# Side-chain changes in a minibinder against a putative Arfiviricetes replicase

Target, a putative replicase protein from Arfiviricetes: MGARQQRFGKMRWNQEGALQALQRTNDREIVVWYDQDGNMGKSWLCGHLYETGQAYYIPPYMTSIQSMIQTVASLVLQDRESGYPPRPLIVIDIPRSRKWSTELYTAIEAIKDGLIMDPRYGARPVNIHGTKVIVLTNTKPKLDKLSEDRWVLYDPLLYMMGH

Starting minibinder, 70 residues: MSELERALRKYPKDEVYGRVNRQISRLFFAGNYEKAAELVERYGKVAGVDAEIYKAAQEVILEEGRKAEQ

Predicted starting complex, target first:
């Protein structure tokens, strides 16, 4: 029932804005959808993109940096073995309880750079450079200046100013 | 005439906004909330955005600054 609505339902304006902001990023940039209230329909968008085959989804309970990278690489390899190209989008869902750390930034940036591997199965690397990456968070990243050119804020109200 | 005014005459609004939003993003993530909010207001006034909209957008940024003081 919920998955069917996510697959066939219509996007809201703020969800469409997030996707448009994501599509306009260059090959280094990562969109951060910072939502202080937590009720702007981010979960619905994650489900929609997953159900329509547009995105890989990294859920908030995946807390190990190694597991984040391994999971993306494994999903790409699974798609390749089934005759599919990698999905064009990656959604990373950061839980409210998780602190922003250098390690978390490094993992997200490694996924965006796209040369990643799953070392559990003979270290089979994949290259997904050019994949669009959006990070969903209720907490502001605190790490200052580590990669200033990569991080692009999305907020529906800021988006309305440009459109 | 400001550089922003020249850019808006020359380029589509969404392209100019994209460049401004990158600057807003850098200021916001660096914790320079007052400067980020000033940039939102400047863009809004020059681009002809309704004051209700750019003030609401400023509040998104300034609320984060108030949280940081706590």
């Amino acid at each position: 029932m919920g998955a069917r609505q996510q697959r066939f339902g219509k996007m809201r304006w703020n969800q469409e804005g997030a996707l448009q902001a994501l599509q306009r990023t260059n090959d280094r940039e990562i969109v951060v959808w910072y939502d202080q209230d937590g009720n702007m329909g981010k979960s619905w968008l994650c489900g929609h993109l997953y159900e329509t085959g547009q995105a890989y989804y990294i859920p908030p309970y995946m807390t190990s940096i190694q597991s984040m990278i391994q999971t993306v690489a494994s999903l790409v390899l699974q798609d390749r073995e089934s005759g599919y190209p990698p999905r064009p989008l990656i959604v990373i869902d950061i839980p409210r309880s998780r602190k922003w750390s250098t390690e978390l930034y490094t993992a997200i940036e490694a996924i965006k750079d796209g040369l990643i591997m799953d070392p559990r199965y003979g270290a089979r690397p994949v290259n997904i450079h050019g994949t669009k990456v959006i990070v969903l968070t209720n907490t502001k990243p605190k790490l200052d200046k580590l990669s200033e050119d990569r991080w692009v804020l999305y907020d529906p109200l800021l988006y309305m100013m440009g459109h | 005439m400001s550089e922003l005014e020249r850019a808006l005459r020359k380029y589509p609004k969404d392209e100019v906004y994209g460049r401004v939003n990158r600057q807003i993003s850098r200021l916001f993530f660096a914790g320079n909330y007052e400067k980020a909010a000033e940039l939102v207001e400047r863009y809004g006034k020059v681009a002809g955005v309704d004051a209700e909209i750019y003030k609401a957008a400023q509040e998104v940024i300034l609320e984060e600054g108030r949280k940081a003081e706590q």

The site on the target spans a largely nonpolar strand surface (Val32, Tyr34 and Trp151 to Leu153), the loop around Lys140, and the C-terminal helix from Leu157 to Gly162. Target Arg24, Glu29 and Glu148 add charge. The binder meets this surface with helices 2, 3 and 4.

All structures and outcomes here are computed, and none has been checked by experiment. Each mutant carries one change to the binder and is compared with the incumbent, the best design up to that point.

## Phe28→Leu

Binder Phe28, in helix 2, rests against target Tyr34, Lys140 and Leu153. Leucine here is predicted to be severely damaging, and the starting design stays. The mutant cannot be placed reliably on the target, so its contacts are unknown. A smaller, branched side chain probably cannot cover the surface that the flat ring spans.

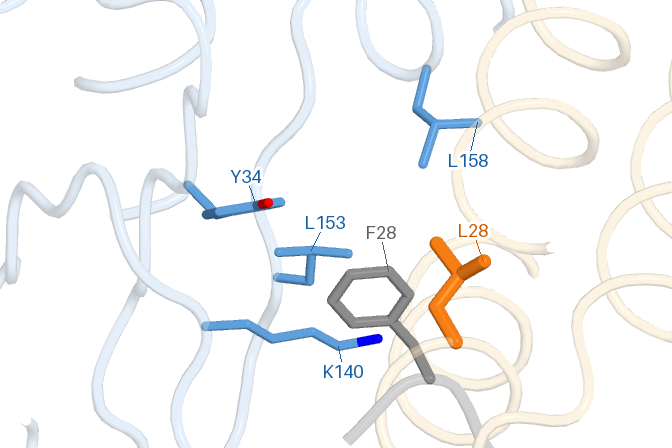
Phe28→Leu, with the old side chain gray, the new one orange, and target Tyr34, Lys140, Leu153 and Leu158 blue. The close-ups each come from a single predicted structure, whose polar contacts are dashed; the text goes by what most predictions agree on, which may be fewer bonds.

## Ile53→Leu

In binder helix 4, Ile53 touches target Met160. The leucine mutant is expected to be a stronger binder and becomes the incumbent. Leu53 reaches target Leu157 and Met161 as well as Met160, and binder Tyr17 settles against target Leu158. Moving the branch point one carbon away from the backbone apparently improves the fit to this nonpolar helix.

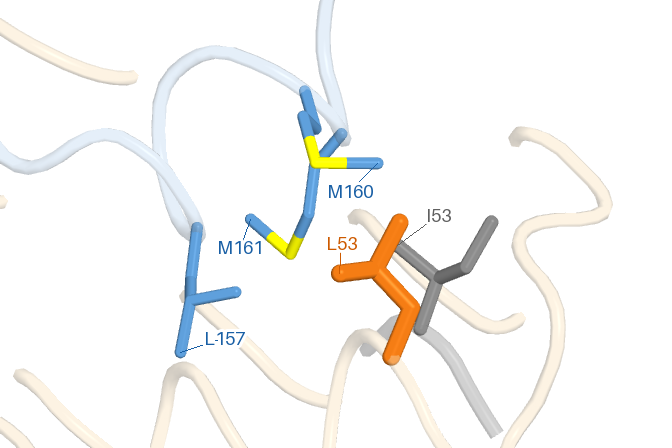
Ile53→Leu beside target Leu157, Met160 and Met161.

## Leu53→Phe

Phenylalanine replaces the new Leu53, which lies against target Leu157, Met160 and Met161. Predicted binding is much weaker, so leucine is retained. The ring meets the same target residues, and the contacts alone do not explain the loss. A bulky, rigid group may fit poorly between these helices.

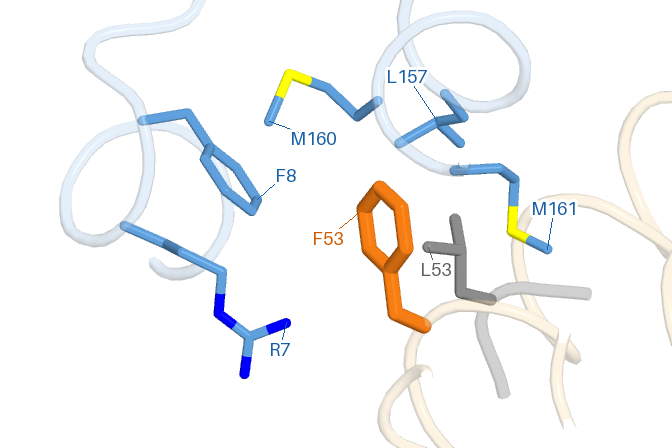
Leu53→Phe with target Arg7, Phe8, Leu157, Met160 and Met161.

## Gly18→Asp

Gly18, in binder helix 2, has no lasting contact with the target. Aspartate is predicted to boost binding and joins Leu53 in the incumbent. Asp18 forms a salt bridge with target Arg24 and a hydrogen bond to target His163, while binder Tyr17 also gains contact with that histidine. The likely benefit is a negative charge placed within reach of the arginine.

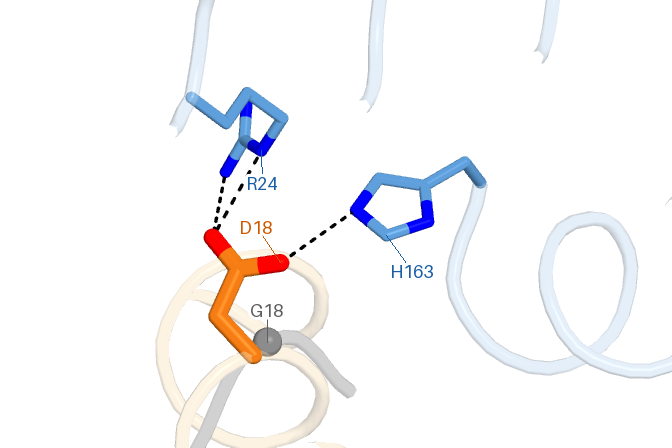
Gly18→Asp with target Arg24 and His163.

## Gln58→Ala

Binder Gln58 sits in helix 4 without a steady partner on the target. Trimming it to alanine leaves predicted binding about the same, and the change is not adopted. Ala58 also stays clear of the target, which probably explains the indifference, although some contacts shift along binder helix 2.

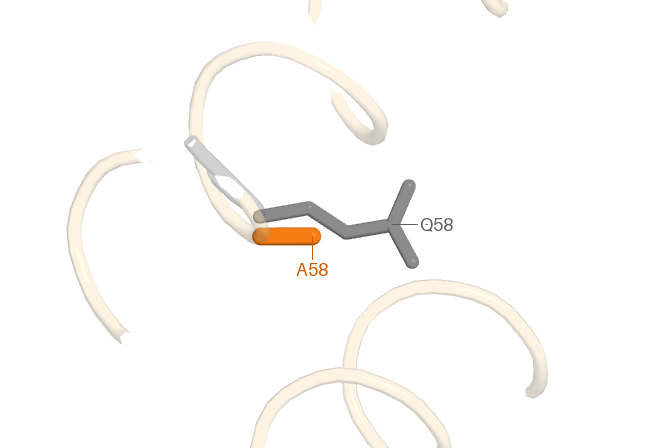
Gln58→Ala, with no target residue near enough to be drawn.

## Arg26→Phe

Arg26, in binder helix 2, leans on target Glu148. Phenylalanine is predicted to be tolerated but offers no clear gain, so the incumbent stands. The ring keeps the contact with Glu148 and adds target Leu143. This suggests that the positive charge contributes little, or that new nonpolar contact offsets its loss.

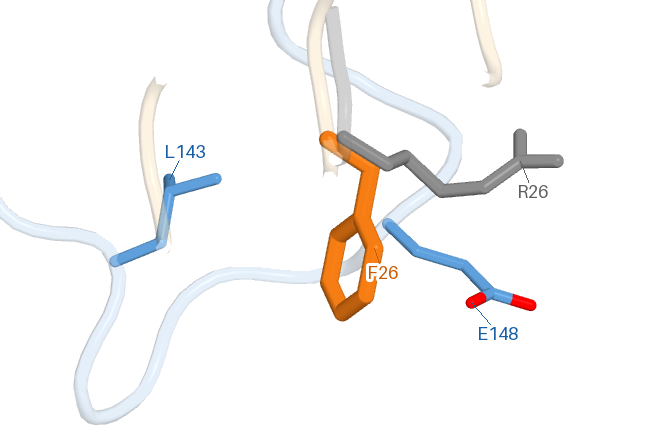
Arg26→Phe next to target Leu143 and Glu148.

## Lys67→Pro

Near the end of binder helix 4, Lys67 touches target Gln36. The proline mutant performs on a par with the incumbent in silico and is set aside. Pro67 has no persistent target contact. Proline usually disrupts helices, but fraying so near the terminus may cost little, and the Gln36 contact appears dispensable.

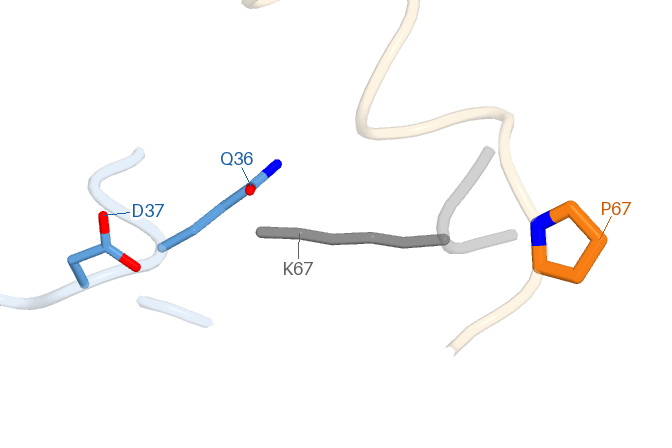
Lys67→Pro near target Gln36 and Asp37.

## Leu53→Ile

With Asp18 now present, this change restores isoleucine where binder Leu53 contacts target Leu157, Met160 and Met161. The mutant underperforms in silico, and Leu53 stays. Ile53 reaches only Met160, and binder Tyr54 and Ile61 lose their contacts with the same target helix. Since the two side chains are isomers, shape is the likely distinction.

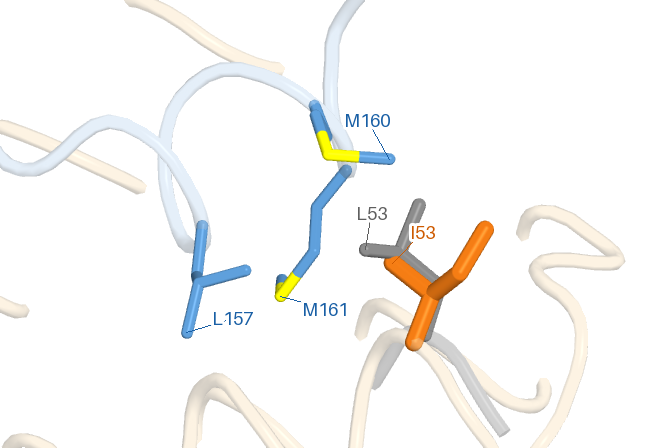
Leu53→Ile beside target Leu157, Met160 and Met161.

## Tyr43→Arg

From binder helix 3, Tyr43 presses against target Met161. Arginine is predicted to diminish binding sharply and is rejected. No dependable arrangement of the complex emerges. Binder Val40, Val49, Leu53 and Ala57 also surround this methionine in the incumbent, so a charged group plausibly disrupts a nonpolar pocket.

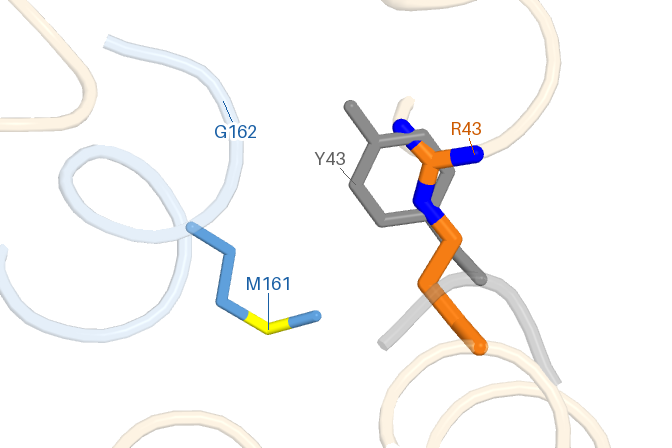
Tyr43→Arg, overlaid on the earlier design's pose, with target Met161 and Gly162.

## Arg26→Lys

Lysine preserves the charge of binder Arg26, the helix 2 neighbor of target Glu148. Predicted binding is essentially unchanged, and arginine remains. Lys26 still lies against Glu148. Together with the phenylalanine mutant, this points to a permissive position.

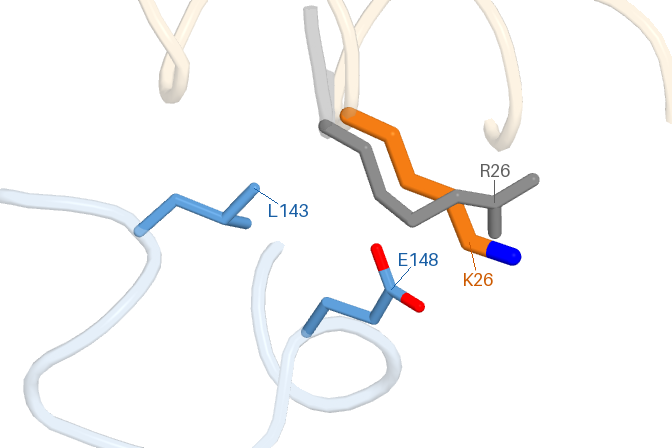
Arg26→Lys next to target Leu143 and Glu148.

## Tyr17→His

Tyr17, in binder helix 2, hydrogen-bonds to the backbone of target Leu158 and lies across Leu158, Met161, Gly162 and His163. The histidine mutant is expected to be a far weaker binder and is dropped. His17 hydrogen-bonds to the target backbone at Leu158 and Gly162, but its packing shrinks to Met161 and Gly162. Backbone hydrogen bonds apparently cannot make up for a smaller, more polar ring.

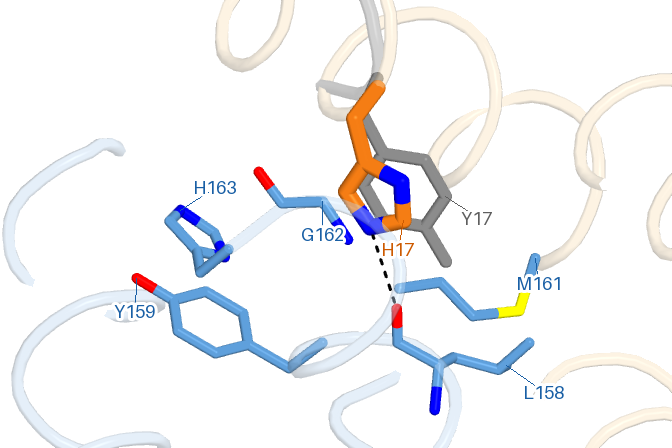
Tyr17→His with target Leu158, Tyr159, Met161, Gly162 and His163.

## Tyr17→Trp

Tryptophan puts a larger ring where binder Tyr17 covers the target's C-terminal residues and bonds to its Leu158 backbone. This mutant roughly matches the incumbent in silico, and tyrosine is kept. Trp17 lacks the hydrogen bond but still covers target Leu158, Met161, Gly162 and His163. Broad aromatic coverage therefore seems more important here than that bond.

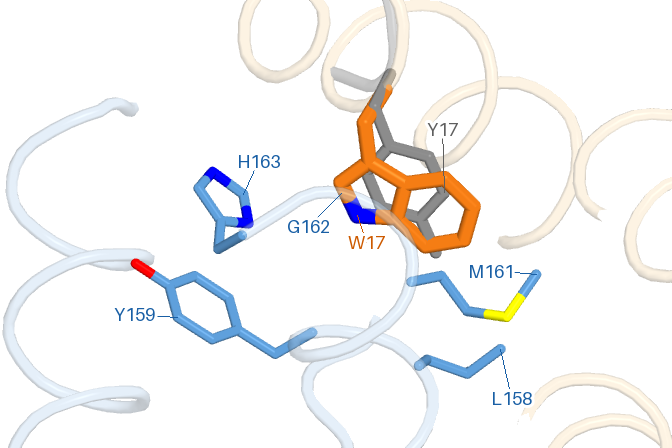
Tyr17→Trp with target Leu158, Tyr159, Met161, Gly162 and His163.

## Phe29→His

Binder Phe29, in helix 2, nestles among target Val32, Lys140, Pro141, Leu143, Trp151 and Leu153, and shares a backbone hydrogen bond with Leu143. With histidine, predicted binding is far weaker, and the incumbent is unchanged. The mutant has no trustworthy bound structure to inspect. Burying a polar ring in this mostly hydrophobic pocket is the probable cost.

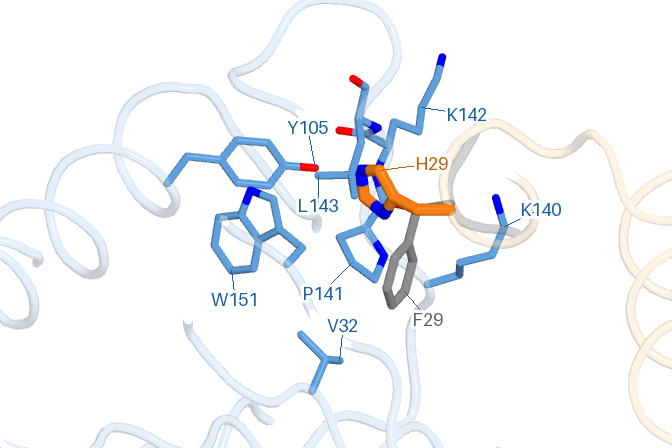
Phe29→His, overlaid on the earlier design's pose, among target residues including Val32, Pro141, Leu143 and Trp151.

## Asp14→Ala

Asp14, in binder helix 2, forms a salt bridge with target Arg24. Alanine is predicted to be tolerated, without an advantage that would carry it forward. Ala14 only grazes target Arg24, Gly162 and His163. Binder Asp18 also pairs with the arginine, which may make the charge at position 14 redundant.

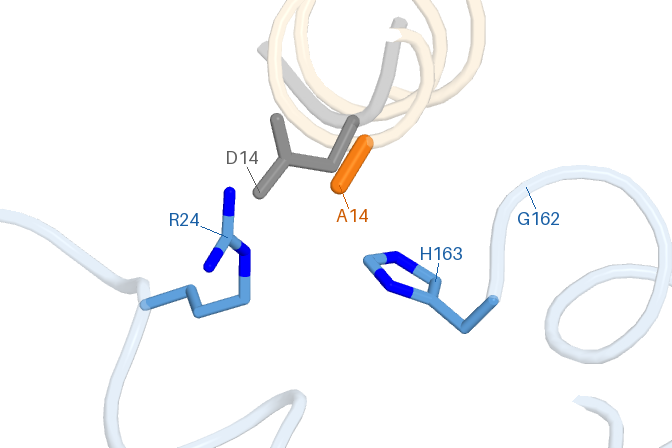
Asp14→Ala near target Arg24, Gly162 and His163.

## Arg22→Tyr

Binder Arg22 extends from helix 2 to form a salt bridge with target Glu29, hydrogen-bond to the target backbone at Arg24 and touch target Val152. Tyrosine is predicted to diminish binding and is not kept. Tyr22 gives up these interactions and merely brushes target Asp149. The position likely benefits from arginine's reach and positive charge.

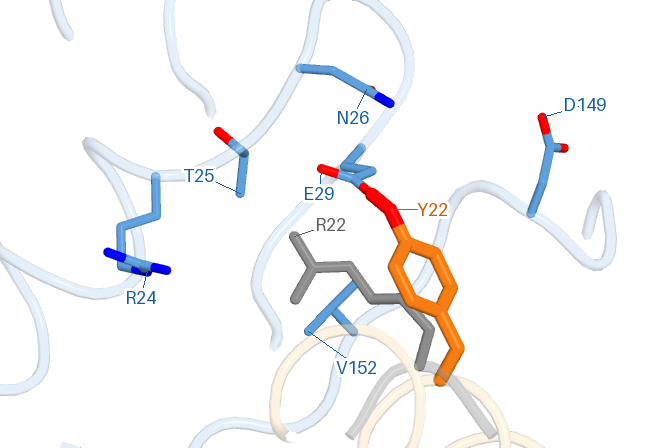
Arg22→Tyr among target residues including Arg24, Glu29, Asp149 and Val152.

## Lys13→Tyr

Early in binder helix 2, Lys13 makes only glancing contact with target Met161 and Gly162. The tyrosine mutant underperforms in silico, so lysine stays. Tyr13 rests on target Gly162 and the remaining interface is unaltered, so the contacts leave this loss unexplained.

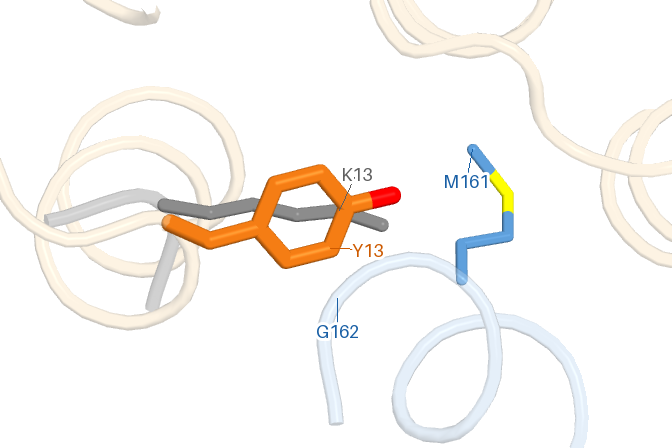
Lys13→Tyr beside target Met161 and Gly162.

## Asn21→Gln

Asn21, midway along binder helix 2, hydrogen-bonds to the backbone of target Leu153. Glutamine is predicted to be advantageous and enters the incumbent alongside Asp18 and Leu53. Gln21 bonds to the same backbone, so no new contact accounts for the gain. Its extra methylene may let the amide meet the strand with better geometry.

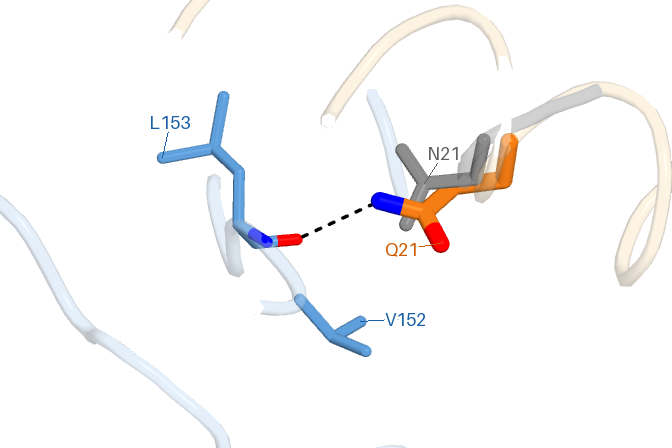
Asn21→Gln with target Val152 and Leu153.

## Asp14→Ser

Serine removes the charge through which binder Asp14 pairs with target Arg24. Predicted binding holds about level, and the incumbent keeps aspartate. Ser14 makes a hydrogen bond to the arginine in place of the salt bridge. As with alanine, binder Asp18 probably supplies enough negative charge.

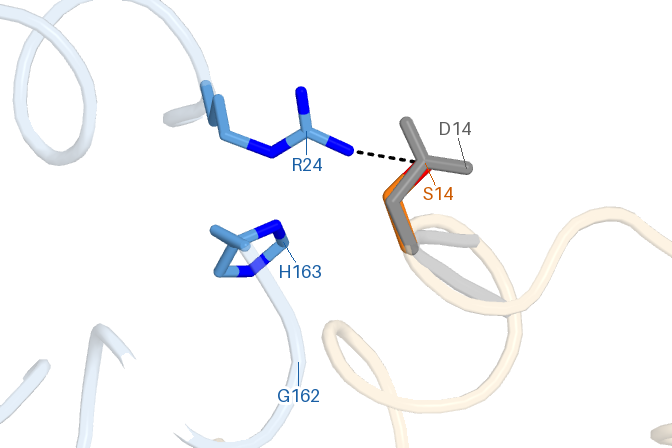
Asp14→Ser near target Arg24, Gly162 and His163.

## Phe29→Leu

In the incumbent, binder Phe29 sits against target Val32, Pro141, Leu143, Trp151 and Leu153. The leucine mutant is expected to be a comparable binder and is not adopted. Leu29 loses Val32 and Leu153 but keeps the others, and adds packing and a backbone hydrogen bond with target Lys140. Set beside the histidine mutant, this suggests that the pocket needs hydrophobicity more than aromaticity.

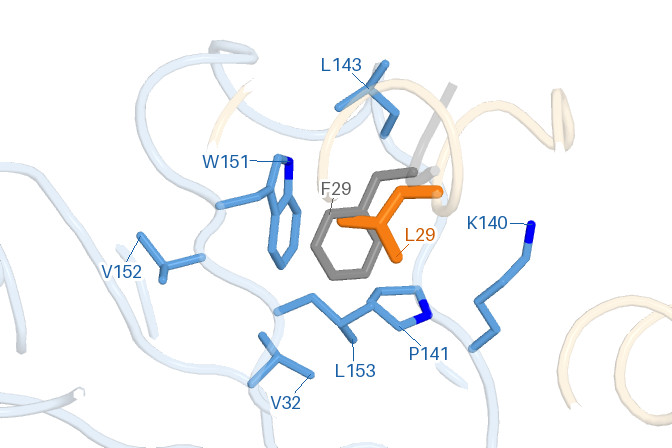
Phe29→Leu among target residues including Val32, Lys140, Pro141, Leu143, Trp151 and Leu153.

## Gly18→Asp + Asn21→Gln + Ile53→Leu

The best design overall combines these three changes. Its interface is modelled with confidence, and it is expected to be a much stronger binder than the starting design.

Final sequence: MSELERALRKYPKDEVYDRVQRQISRLFFAGNYEKAAELVERYGKVAGVDAELYKAAQEVILEEGRKAEQ

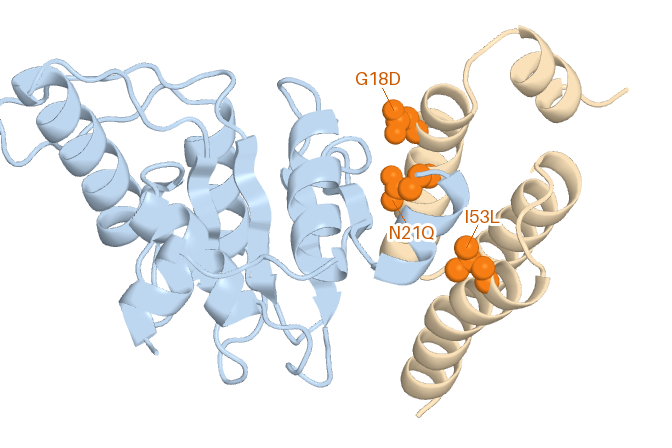
The final complex, with the target pale blue, the binder pale orange, and the changed side chains Asp18, Gln21 and Leu53 as orange spheres.

## What the target wants from a binder

The predictions favor close packing on two largely nonpolar surfaces. The target's strands and Lys140 loop call for phenylalanine at binder position 28 and a hydrophobic residue, phenylalanine or leucine, at 29. Its C-terminal helix, especially Met161, is best served by a large aromatic at binder position 17, tyrosine at 43 and leucine at 53.

They also favor matched polar partners along binder helix 2: aspartate at 18 for target Arg24, glutamine at 21 for the backbone of target Leu153, and arginine at 22 for target Glu29. Binder positions 26, 58 and 67, and 14 when Asp18 is present, accept the changes tried with little predicted effect.

In the binder, the predictions argue against histidine at 17 or 29, arginine at 43, leucine at 28, isoleucine or phenylalanine at 53, and tyrosine at 13 or 22. Polar groups appear costly on the nonpolar surfaces, and even a hydrophobic side chain seems to need a shape that fits.